Engineer: The target is plasmid pARN4, from Sulfolobus islandicus: MEKIEEEILLFLKGGIVKERYVIAHFVNKGIPKERIKEALEDLYFYGFILKRSIKRNVNVYLLTEKGKMEAKFLEESRRKARAKRIG

The starting nanobody, numbered sequentially along its chain, is: QVQLVESGGGVVQTGDSLMLSCTVSGHISSILALGWFRQTPRKQREFVAAINFDIDRTIYGNSVKGRFTVSRDNAKNMVYLRMNSLKPEDTAVYFCAVDRRRRVSRIRRFEMDYWGQGTQVTVSS

Analyst: All structures and outcomes here are computed predictions, not measurements.

Engineer: Binder S105, in CDR3, only grazes target E70. Does S105→K improve binding?

Analyst: No, it's predicted to be roughly neutral, so serine stays. The lysine finds no steady partner, which may be why its charge adds nothing.

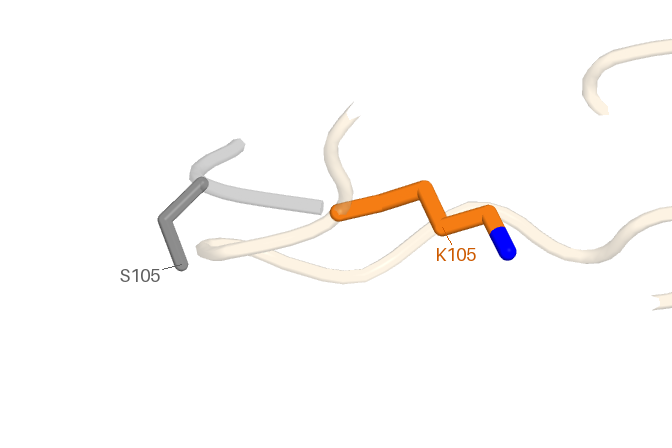
S105→K, with the old binder overlaid on the new pose, the old side chain gray, the new orange, and no target residue (blue elsewhere) near enough to draw. Dashes in these pictures mark polar contacts in a single prediction; only those that persist from model to model count as bonds in the text.

Engineer: In CDR1, L32 rests against target Y46. Does L32→R make this a weaker binder?

Analyst: No, predicted binding is about unchanged, and leucine stays. Arginine also packs against Y46, its long hydrocarbon stem probably standing in for leucine.

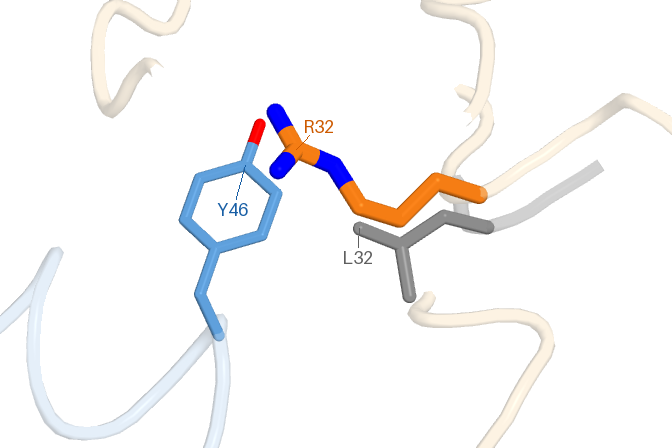
L32→R beside target Y46.

Engineer: T58, in CDR2, brushes target F45. Does T58→I push affinity up or down?

Analyst: Up, by prediction, so I58 enters the parent sequence. It makes no steady contact, suggesting an indirect effect. Binder I59 gains packing against target Y44 and binder R108 a salt bridge to E2, while salt bridges to target E41 and E38 are lost.

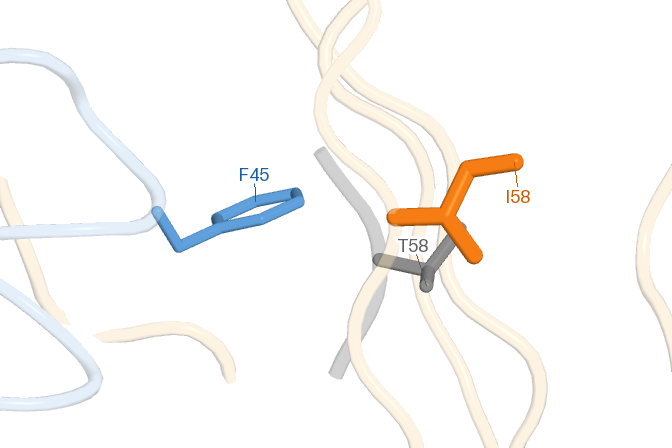
T58→I beside target F45.

Engineer: Binder I107 packs against target M1, E5, L43, Y46 and F48. Binder I55 skims Y44, F45 and G47, and binder M112 skims Y46. With I55→T, I107→F and M112→Y, does the variant gain or lose affinity?

Analyst: It loses predicted affinity and is dropped. F107 keeps only Y46 and F48, T55 grazes F45, and Y112 has no steady partner. Binder I59 and R108 also lose packing, which may contribute, but no single substitution can be blamed.

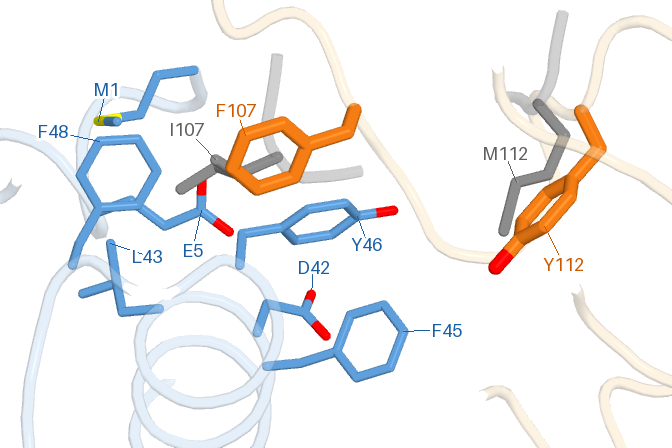
I107→F and M112→Y with target residues including M1, Y46 and F48.

Engineer: In CDR3, D99 hydrogen-bonds to target Y46, while I107 covers the patch around Y46 and F48. Is binding gained or reduced with D99→P and I107→R?

Analyst: Reduced, in the prediction, so neither is kept. Both positions lose steady contact, and binder L32 comes off Y46. Proline's side chain cannot hydrogen-bond, and arginine's charge may suit that largely hydrophobic patch poorly.

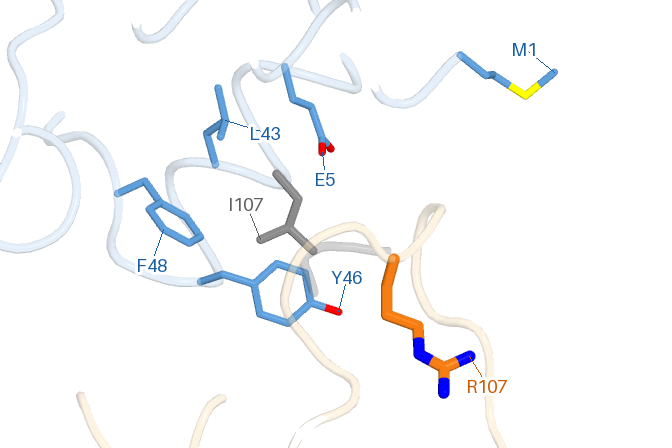
I107→R with target M1, E5, L43, Y46 and F48.

Engineer: Next to I107 on that patch, binder R108 forms a salt bridge with target E2. Do I107→Y and R108→S strengthen the binder's hold?

Analyst: Yes, modelled binding strengthens, and both join the parent sequence. Y107 lies against target M1, Y46 and F48, while S108 gives up the salt bridge. Binder R109 gains packing against E41 and a backbone hydrogen bond to D42, and binder F110 reaches E38. The loop may sit better along the target's acidic helix, though the credit can't be divided.

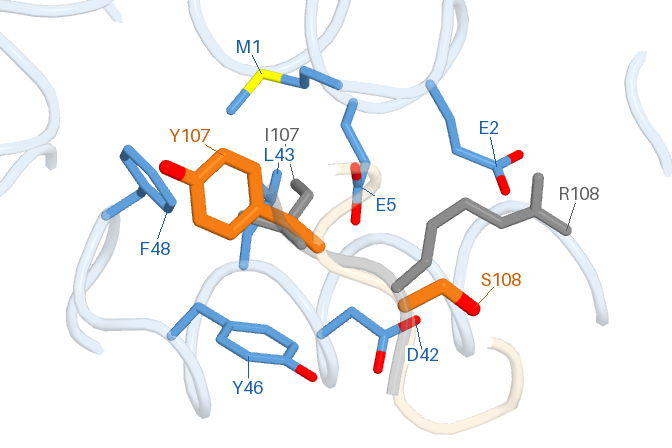
I107→Y and R108→S with target residues including E2, Y46 and F48.

Engineer: Binder F110 leans on target E38, while binder I58 and R100 have no steady contacts. Do I58→T, R100→D and F110→Y improve binding?

Analyst: No, the step is computed as roughly neutral and isn't kept. Y110 adds a hydrogen bond to E38, T58 grazes target F45, and D100 stays unengaged. Binder R109 loses its backbone bond to D42, so gains and losses may cancel.

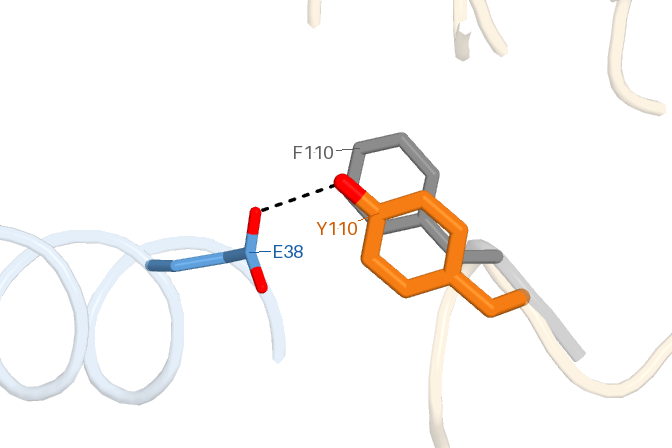
F110→Y beside target E38.

Engineer: Binder R57 hydrogen-bonds to the backbone of target Y44, R109 forms salt bridges with target E41 and D42, and F110 meets target E38. Do R57→H, R109→N and F110→Y make a weaker binder?

Analyst: Yes, far weaker by prediction, so the parent sequence stands. The variant can't be placed reliably, leaving no contacts to read. Losing one or both arginines is the likely cause, since the previous step tolerates Y110.

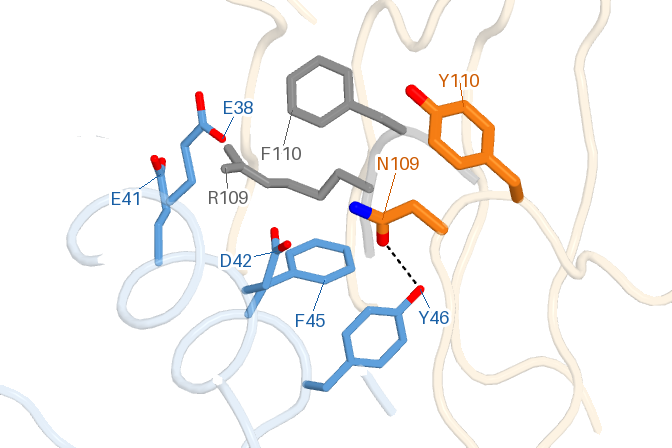
R109→N and F110→Y with target E38, E41, D42, F45 and Y46.

Engineer: N52, in CDR2, packs against target F45 and hydrogen-bonds to its backbone. In your opinion, does N52→Y move affinity up or down?

Analyst: Predicted affinity goes sharply down, so asparagine stays. No dependable binding arrangement emerges. The small amide probably fits where a bulky ring can neither sit nor reproduce the backbone bond.

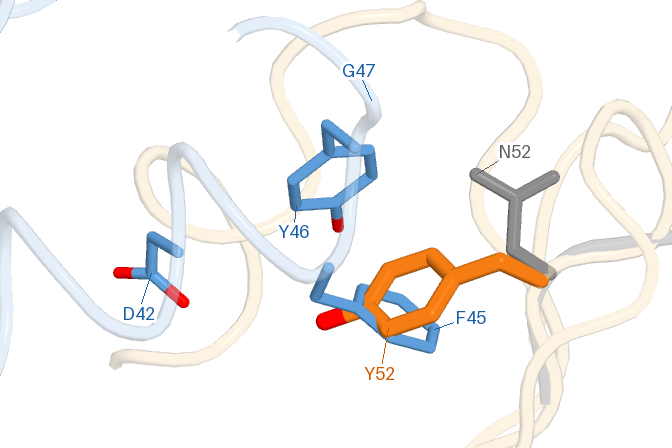
N52→Y overlaid on the earlier pose, with target D42, F45, Y46 and G47.

Engineer: Take F110→Y alone, where the binder's ring rests on target E38. Does it gain or lose affinity against the parent sequence?

Analyst: Neither; expected affinity is conserved, and the substitution isn't adopted. Here tyrosine only brushes E38, so its hydrogen bond seems to depend on context.

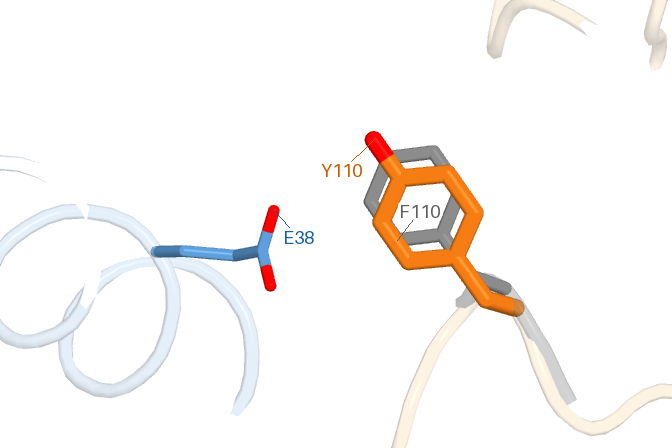
F110→Y beside target E38.

Engineer: Binder I58 has no steady target contact. Is binding gained or reduced by the lone reversal I58→T?

Analyst: Neither, as modelled, so I58 remains. Threonine grazes target F45, and binder Y107 shifts from target M1 toward E5 and E6. The contacts don't explain why isoleucine's earlier advantage fades.

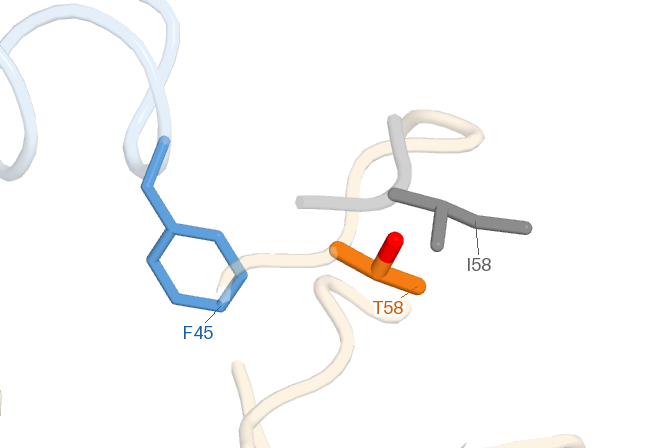
I58→T beside target F45.

Engineer: Binder F53, in CDR2, has no steady partner, D99 hydrogen-bonds to target Y46, and F110 sits against target E38. Do F53→W, D99→Q and F110→Y strengthen the hold?

Analyst: Yes, predicted binding strengthens, and all three enter the parent sequence. Q99 keeps the bond to Y46 and adds packing, Y110 hydrogen-bonds to E38, and W53 makes no steady contact. Binder S105 also gains a hydrogen bond to target E70. Longer, neutral glutamine may suit an aromatic partner on an acidic surface. Y110 alone is neutral, so the gain apparently needs at least one of the others.

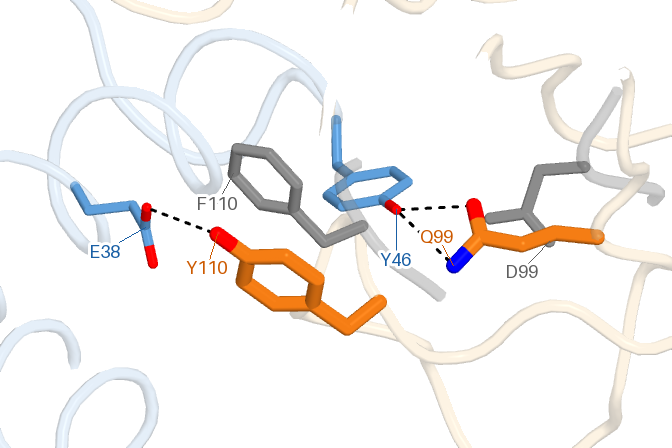
D99→Q and F110→Y with target E38 and Y46.

Engineer: Binder Y107 now packs against target E5, E6, L9, F48 and E70, and like S105 it hydrogen-bonds to E70. Binder I59 lies against target E41 and F45. Do I59→R, S105→N and Y107→I improve binding?

Analyst: No, they make predicted binding much worse and are discarded. R59 forms salt bridges with target E41 and D42, but I107 reaches only Y46 and F48, and N105 hardly meets E70. Binder R109 loses its bridge to E41, and Y110 leaves target E38. Losing both bonds to E70 plausibly hurts, and the arginines may compete.

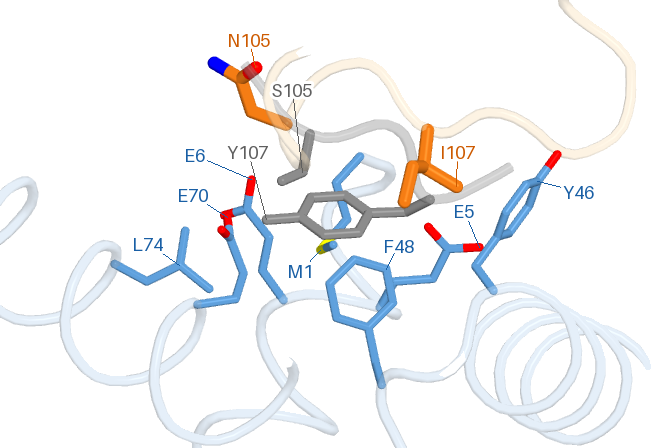
Y107→I and S105→N with target residues including Y46, F48 and E70.

Engineer: Binder R109 pairs with target E38, E41 and D42, while Y107 spans the patch around target F48 and E70. Do Y107→N and R109→S make a weaker binder?

Analyst: Yes, it's expected to be much weaker, and neither is kept. N107 merely grazes target M1, and S109 offers a hydrogen bond to D42 in place of the salt bridges. These short, neutral side chains probably lack the necessary reach and charge.

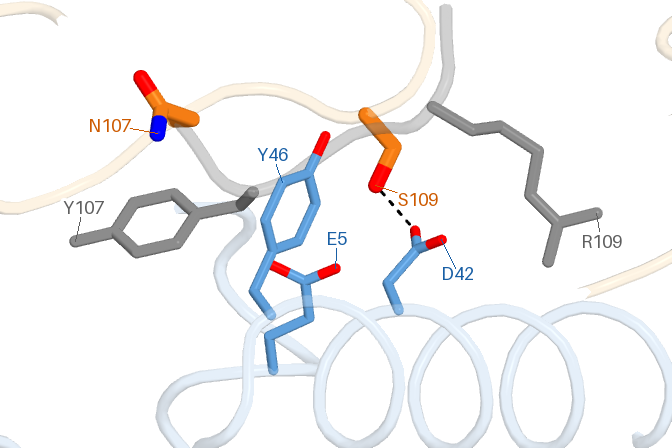
Y107→N and R109→S, with the old binder overlaid on the new pose, near target E5, D42 and Y46.

Engineer: R106, in CDR3, lightly touches target Y46 and F48. Does R106→T push affinity up or down?

Analyst: Neither direction, the prediction suggests, so arginine stays. Threonine settles against Y46, apparently adding too little to matter.

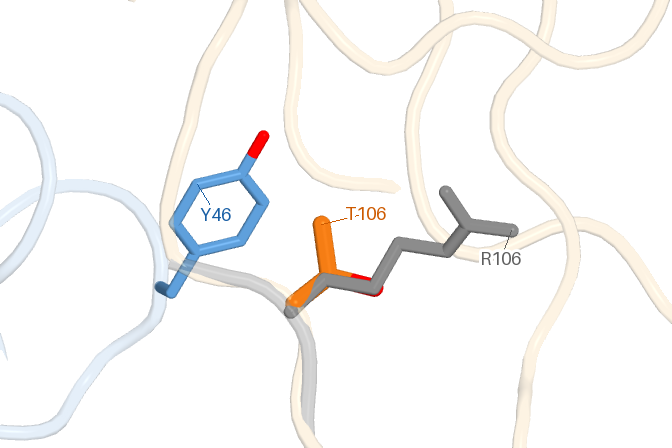
R106→T beside target Y46.

Engineer: Binder S105 bonds to target E70, and R109 to target E38, E41 and D42. Is binding gained or reduced with S105→P and R109→G?

Analyst: Greatly reduced, as computed, so the parent sequence holds. P105 just brushes target M1, G109 has no steady contact, and binder Y107 loses target E6 and E70. Glycine removes the charge, and either substitution could reshape the loop.

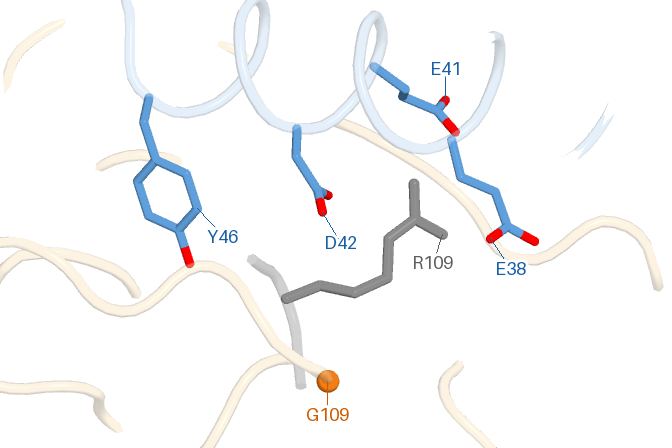
R109→G with target E38, E41, D42 and Y46.

Engineer: Which design comes out best overall?

Analyst: The one carrying F53→W, T58→I, D99→Q, I107→Y, R108→S and F110→Y, predicted to bind far better than the start, with a confidently modelled interface: QVQLVESGGGVVQTGDSLMLSCTVSGHISSILALGWFRQTPRKQREFVAAINWDIDRIIYGNSVKGRFTVSRDNAKNMVYLRMNSLKPEDTAVYFCAVQRRRRVSRYSRYEMDYWGQGTQVTVSS

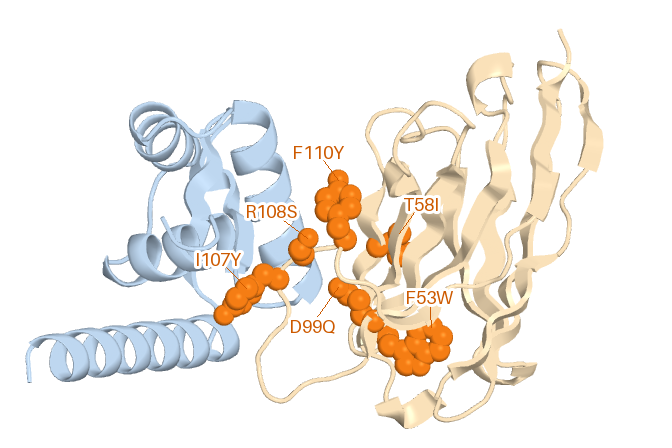
The final complex, with the target pale blue, the binder pale orange, and side chains that differ from the start as orange spheres.

Engineer: What does this target want from a binder?

Analyst: The predictions favor enclosing the target's aromatic run of Y44, F45 and Y46. Binder A33, A50, N52, R57 and I59 surround F45, with N52 and R57 bonding to the target's backbone, while L32 and Q99 hold Y46. In CDR3, they favor arginine at 109 against the target's acidic E38, E41 and D42. They also favor tyrosine at 107, which offers a ring for target L9 and F48 and hydrogen-bonds to E70 alongside binder S105.

They argue against a bulky ring at 52. Every variant lacking R109 also fares far worse, as do those shrinking Y107, and both with a new CDR3 proline lose ground, though all of these carry other substitutions. Simply adding positive charge at 32 or 105 brings no predicted gain.